Scientist: The target is an HTH hxlR-type domain-containing protein from Actinomycetes.

Target sequence: MTTQRIDPGEVPGRPCSIAASLQVVGDRWALLAIREVTFGNHRFRQIAKNTGAPTDRLSARLKGLVAAGVMERRPLPDEPRHEGYYLTDAGRDLVGVLRELLRWGDRWITTSPSMRLRHHDHEFTPRAVCAHCGEAADRDDVELEVTADGWTLEGPSTP

Starting minibinder: MTKEERIKFLKERIEKLEKQHLEAREIEEKYGLEGDQAMSNLLLDYIKMIYFAEDELEKVEAE

Predicted complex (target, then binder):
Amino acid sequence: MTTQRIDPGEVPGRPCSIAASLQVVGDRWALLAIREVTFGNHRFRQIAKNTGAPTDRLSARLKGLVAAGVMERRPLPDEPRHEGYYLTDAGRDLVGVLRELLRWGDRWITTSPSMRLRHHDHEFTPRAVCAHCGEAADRDDVELEVTADGWTLEGPSTP
Amino acid sequence: MTKEERIKFLKERIEKLEKQHLEAREIEEKYGLEGDQAMSNLLLDYIKMIYFAEDELEKVEAE
Repeated sequence: MTTQRIDPGEVPGRPCSIAASLQVVGDRWALLAIREVTFGNHRFRQIAKNTGAPTDRLSARLKGLVAAGVMERRPLPDEPRHEGYYLTDAGRDLVGVLRELLRWGDRWITTSPSMRLRHHDHEFTPRAVCAHCGEAADRDDVELEVTADGWTLEGPSTP
Repeated sequence: MTKEERIKFLKERIEKLEKQHLEAREIEEKYGLEGDQAMSNLLLDYIKMIYFAEDELEKVEAE
């Protein structure tokens, strides 16, 4: 099953894939559920306990992630009478987003890290680079071009 | 009820809920209801009920 596509012109305000993405994953329980599934925690019980989400909030978010095509329900391999939640290809593409959010949180929000990413024999530290040239780019080295009709960087073009 | 009776009751309740959830999933598959909102809500209601019963069982066993 493919993802549920959103016309960026139908989101409130500036047409934007960030805004459209947030309609799917913009609740903290949605991203935290995805985090748990990346850890191999596929059962509702595991996700609920490890996120601390109220069960009604978590169930609504899991339903929405499945409807959007970010997750899917599958029988558990060791207990096929029970279902678990698994990432689709679209869901797996969010792992990089989670890694960047973790790095940002470790730097600016928490007093100390509570988990480390490993790569071979050392800590994995993600760095954004341009896929075309390999160069690290910060905000000032990247130019944004607005392609949505009727919009500029400053806002709507004209009445 | 004794502790042992409460444990037995909760285990039997969990087993009944798990069977009902599986039966509802079989109905969903049989009638192609995977996108139906009422069916999705029903399946999640079973999952939440199982979660609460399992949580209660864990607490009783720890007494």

Colleague: Every structure and binding outcome here is computed, not measured, and reflects how a structure prediction model rates the interface.

Scientist: The first trial makes two swaps in the binder, E18F and Y51F. What happens?

Colleague: The model finds this variant far less likely to bind, so the start remains the working design. Binder Glu18, on helix 1, hydrogen-bonds to target His82, while binder Tyr51, on helix 2, rests against target Phe44, Arg45, Ala48 and Thr55. Both swaps remove polar groups, but the variant cannot be placed reliably, and either could be responsible.

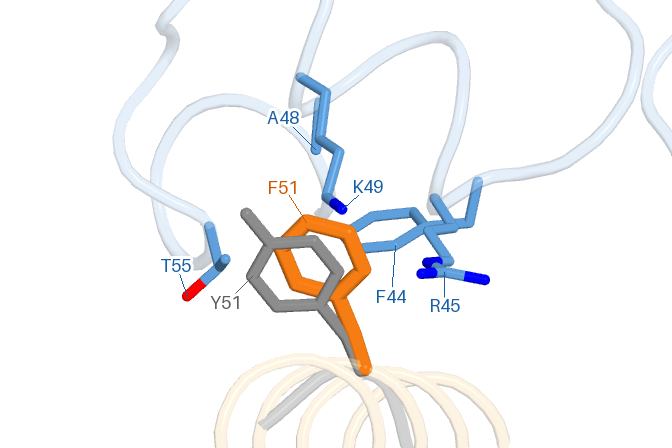
Y51F is overlaid on the earlier pose, with the old side chain gray, the new one orange, and target Phe44, Arg45, Ala48, Lys49 and Thr55 blue. Each close-up shows one of several predicted models, with close polar atoms joined by dashes; the text counts only contacts that most of the models share.

Scientist: What about L22E with Q37W?

Colleague: Predicted binding becomes much less likely. Binder Leu22 lies against target Arg81, and binder Gln37 hydrogen-bonds to target Lys63. One swap adds charge and the other bulk, but with no dependable pose, their effects can't be separated.

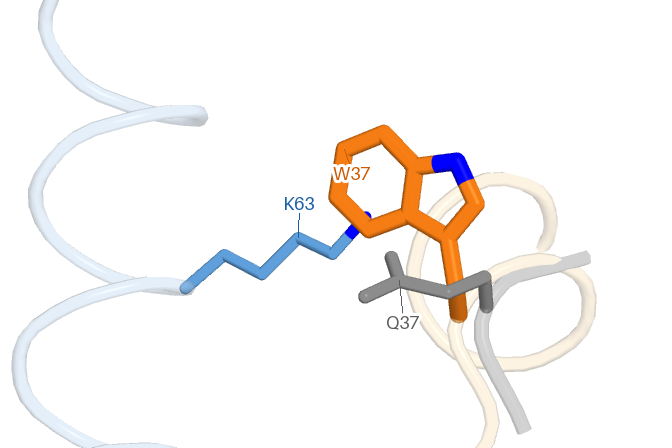
Q37W is overlaid on the earlier pose beside target Lys63.

Scientist: And K19R with R25E, both on helix 1?

Colleague: Far less likely to bind, by the model, with no settled placement. Binder Lys19 only grazes target Arg81, but binder Arg25 hydrogen-bonds to that residue's backbone and forms a salt bridge with target Glu83. Glutamate might suit the target's nearby Arg73, yet would probably repel Glu83. The trial doesn't isolate that effect.

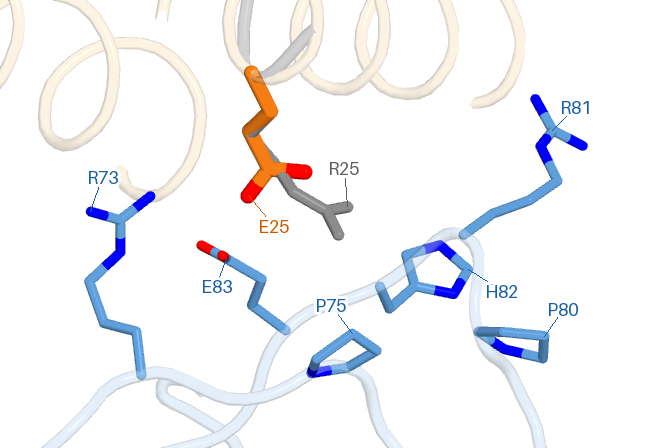
R25E is overlaid on the earlier pose near target Arg73, Arg81 and Glu83.

Scientist: What does K48M do on helix 2?

Colleague: It makes binding far more likely in the model and enters the working design. Binder Lys48 touches target Thr55 and Ser59 and pairs with Asp56. Methionine gives up that salt bridge and just brushes target Phe44 and Ser59. Elsewhere, binder Glu18 gains a salt bridge to target Arg81 and binder His21 a hydrogen bond to target Glu83, while hydrogen bonds to target Lys63 disappear. Methionine's own contacts explain little; perhaps an uncharged side chain lets the whole binder settle differently.

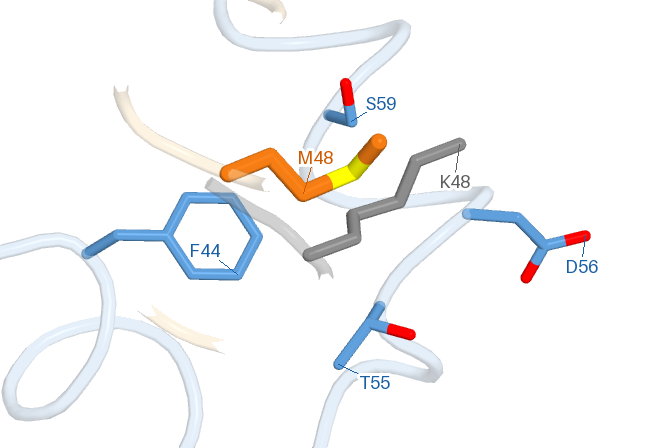
K48M is shown with target Phe44, Thr55, Asp56 and Ser59.

Scientist: How does R25Y with M48R compare?

Colleague: The model rates it much less likely to bind and offers no trustworthy pose. Binder Arg25 now hydrogen-bonds to the backbone of target Pro80 and Arg81, besides pairing with Glu83. Tyrosine removes its charge, while arginine returns a charge to binder position 48. Either might hurt.

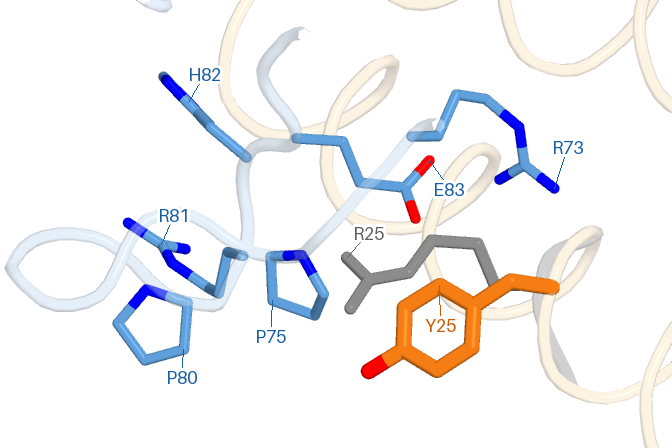
R25Y is overlaid on the earlier pose near target Pro80, Arg81 and Glu83.

Scientist: And L44R alone?

Colleague: That too is predicted to be far less likely to bind. Binder Leu44, on helix 2, nestles among target Lys63, Val66, Arg73 and Tyr85. The new contacts are uncertain, but arginine would plausibly crowd this patch and bring positive charge close to Lys63 and Arg73.

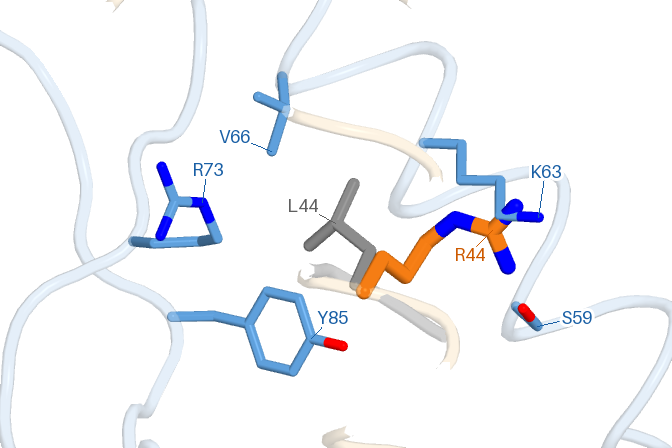
L44R is overlaid on the earlier pose among target Lys63, Val66, Arg73 and Tyr85.

Scientist: What comes of R25K?

Colleague: A large fall in the modelled likelihood of binding, with no reliable placement. Lysine keeps the charge but lacks arginine's broad, flat guanidinium group, which may be what lets binder Arg25 hold the target's loop backbone and Glu83 at once.

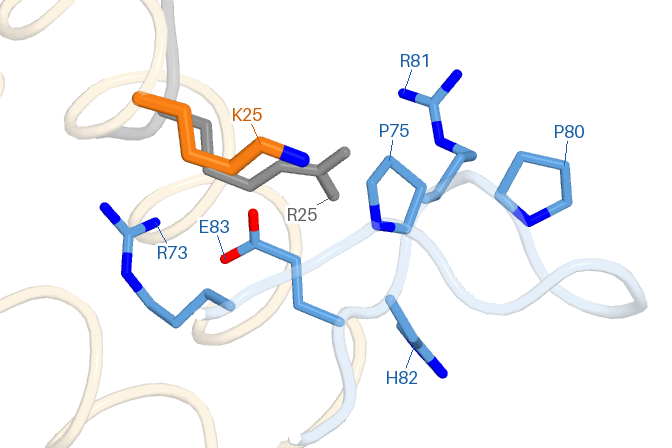
R25K is shown with target Pro80, Arg81 and Glu83.

Scientist: What about E58D, toward the end of helix 2?

Colleague: It is about as likely to bind, by the model, and the working design keeps Glu58. The shorter aspartate loses the salt bridge to target Arg45, suggesting that this pairing is dispensable here. Binder Met48 also gains contact with target Thr55, while binder Gln37 leaves target Ala67.

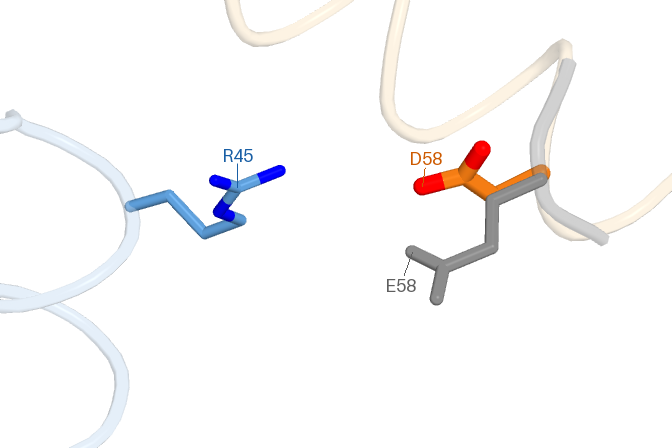
E58D is shown with target Arg45.

Scientist: How does R25T fare?

Colleague: Binding is much less likely, according to the model, which cannot settle on a pose. Threonine is short and neutral, so it cannot replace the salt bridge to target Glu83 and probably cannot reach the backbone of target Pro80 and Arg81.

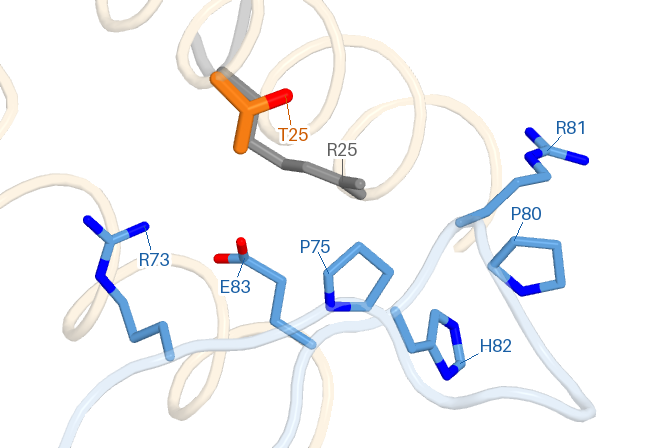
R25T is shown with target Pro80, Arg81 and Glu83.

Scientist: The next trial combines F52I and D55E on helix 2. What is the result?

Colleague: The pair is more likely to bind in the model, and both swaps join the working design. Binder Ile52 touches target Thr55 as phenylalanine does, and binder Glu55 keeps aspartate's salt bridge to target Arg45. Nearby, binder Ile47 gains packing against target Phe44, and binder Met48 against target Thr55 and Ser59. A smaller hydrophobic group and a longer acid may let the helix seat more closely, though neither swap can take the credit alone.

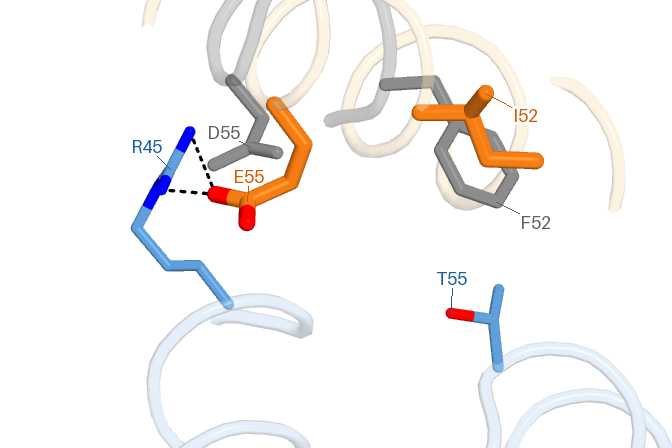
F52I and D55E are shown with target Arg45 and Thr55.

Scientist: And I47R with E54Q?

Colleague: The prediction is far less likely binding, with no credible pose. Binder Ile47 sits among target Phe44, Arg73, Glu83 and Tyr85, and binder Glu54 pairs with target Arg45. A long, charged arginine may fit that partly aromatic patch poorly, and glutamine cannot form a salt bridge. Their separate costs are unknown.

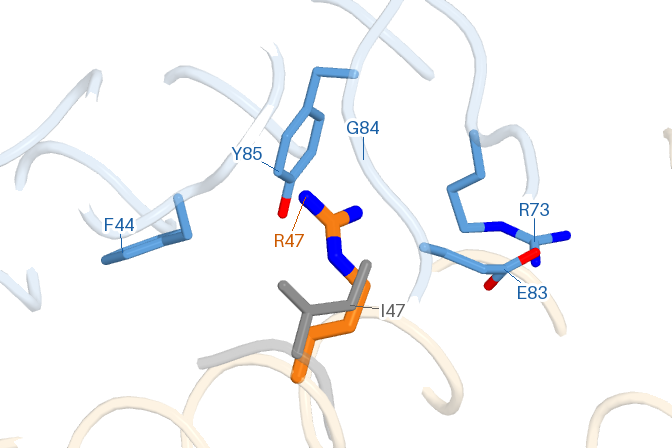
I47R is overlaid on the earlier pose among target Phe44, Arg73, Glu83 and Tyr85.

Scientist: What does L43E do on the same helix?

Colleague: It leaves the design much less likely to bind, by the model. Binder Leu43 leans against target Arg73. Glutamate keeps that contact and adds a salt bridge, but also lies near the target's negative Glu83. Among other shifts, binder Ile47 loses target Arg73, and binder Glu18 loses its bridge to target Arg81. Repulsion and the cost of partly burying a charge may outweigh the new pairing.

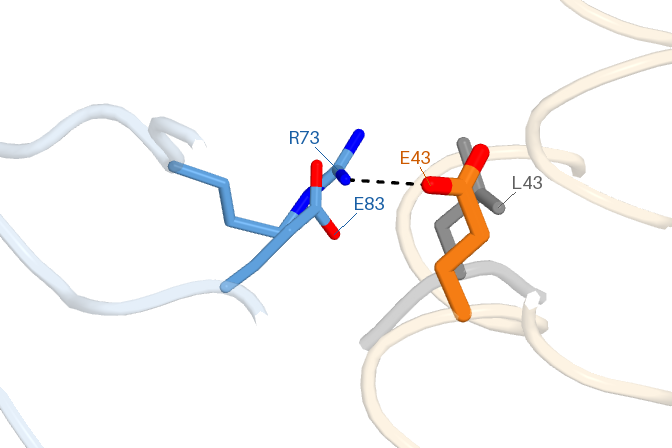
L43E is shown with target Arg73 and Glu83.

Scientist: What about G35K, in the binder's loop?

Colleague: The predicted chance of binding is essentially unchanged, so Gly35 stays. Glycine makes no consistent target contact, and lysine only skims target Met1. Binder Glu18 gains some packing against target Arg81, but the swapped position seems peripheral.

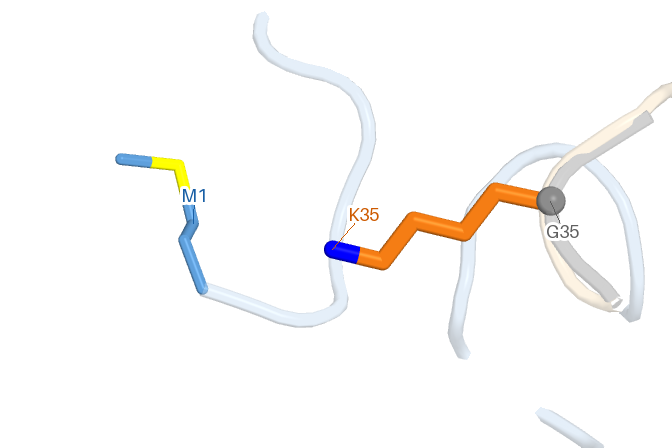
G35K is shown with target Met1.

Scientist: And R25Y by itself?

Colleague: The model judges it far less likely to bind. Tyrosine keeps the backbone hydrogen bond to target Pro80 and lies against Arg81, but loses arginine's bond to the Arg81 backbone and its bridge to Glu83. Other contacts rearrange, and a new salt bridge from binder Glu26 to target Arg81 apparently cannot compensate. In this background, R25Y is costly even without M48R.

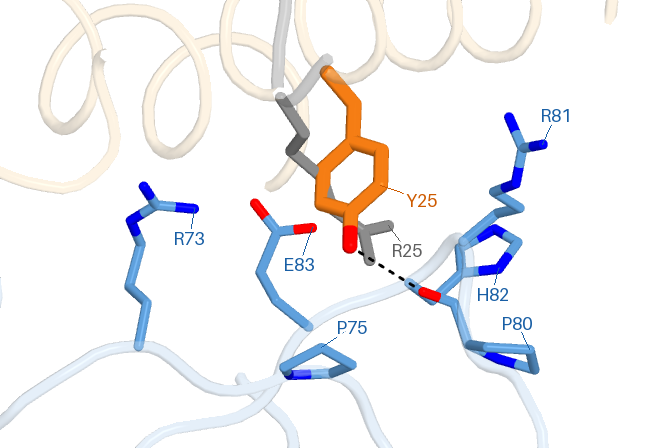
R25Y is shown with target Pro80, Arg81 and Glu83.

Scientist: How does L44A turn out?

Colleague: Binding is more likely, by the model, and the working design takes the swap. Where leucine touches target Lys63, Val66, Arg73 and Tyr85, alanine touches only Lys63, but binder Ser40 gains a hydrogen bond to target Arg73. Less bulk may give Arg73 room to make that bond, which would also fit the poor result for L44R.

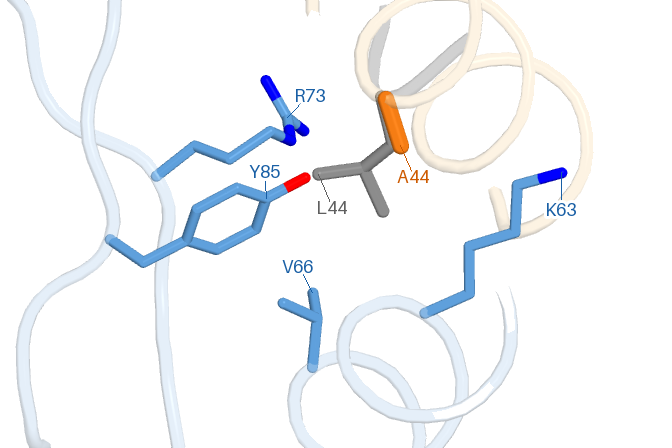
L44A is shown with target Lys63, Val66, Arg73 and Tyr85.

Scientist: And Y51W?

Colleague: That variant is predicted to be much less likely to bind, so binder Tyr51 stays. Tryptophan keeps tyrosine's contacts with target Phe44, Arg45 and Thr55 and adds Ala48. The contacts don't explain the drop, though the larger ring may fit awkwardly.

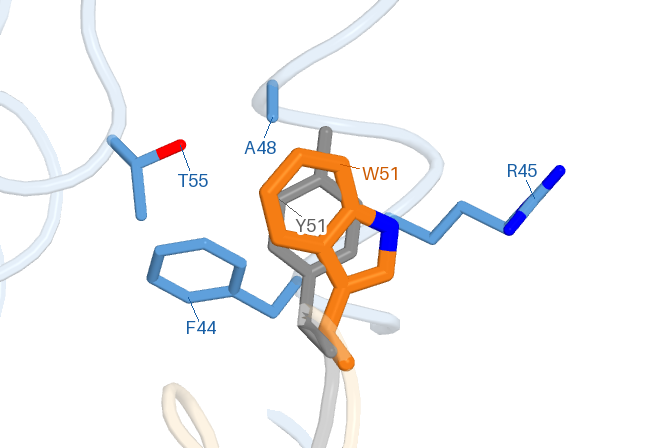
Y51W is shown with target Phe44, Arg45, Ala48 and Thr55.

Scientist: Which design ranks best overall?

Colleague: The one carrying L44A, K48M, F52I and D55E. By the model, it is far more likely to bind than the start, and its interface is predicted with confidence.

Final sequence: MTKEERIKFLKERIEKLEKQHLEAREIEEKYGLEGDQAMSNLLADYIMMIYIAEEELEKVEAE

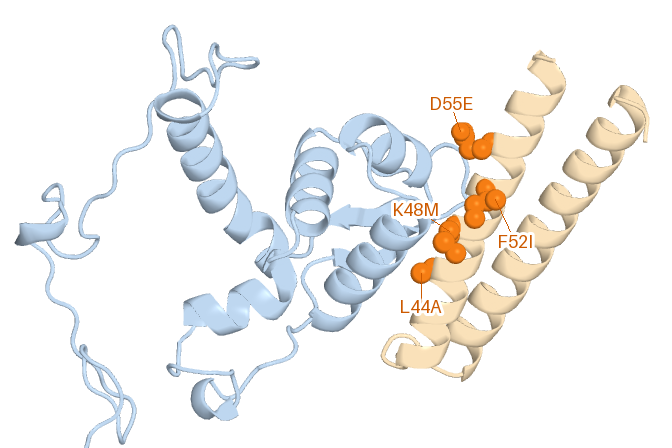
The final complex shows the target in pale blue and the binder in pale orange, with side chains that differ from the start as orange spheres.

Scientist: So what does this target want from a binder?

Colleague: On binder helix 1, the predictions favor arginine at position 25, joining target Glu83 to the backbone of Pro80 and Arg81. Lysine, threonine and tyrosine all fall far short. Around it, binder Glu18, His21 and Glu28 make polar contacts with target His82, Glu83 and Arg73, respectively.

On helix 2, they favor an uncharged, mostly hydrophobic face. Binder Leu43 and Ile47 lie against target Arg73, with a small alanine at 44 and a hydrogen bond from Ser40 alongside. Binder Met48, Tyr51 and Ile52 cover the patch around target Phe44 and Thr55. Acids flank this face: binder Asp45 meets target Lys63, and binder Glu54, Glu55 and Glu58 meet target Arg45, though the Glu58 bridge appears optional. Ile52 and Glu55 are supported only as a pair.

The predictions argue against glutamate at binder position 43, arginine at 44, lysine at 48 and tryptophan at 51. In the middle of this interface, they favor side chains that fit over those that merely add bulk or a salt bridge.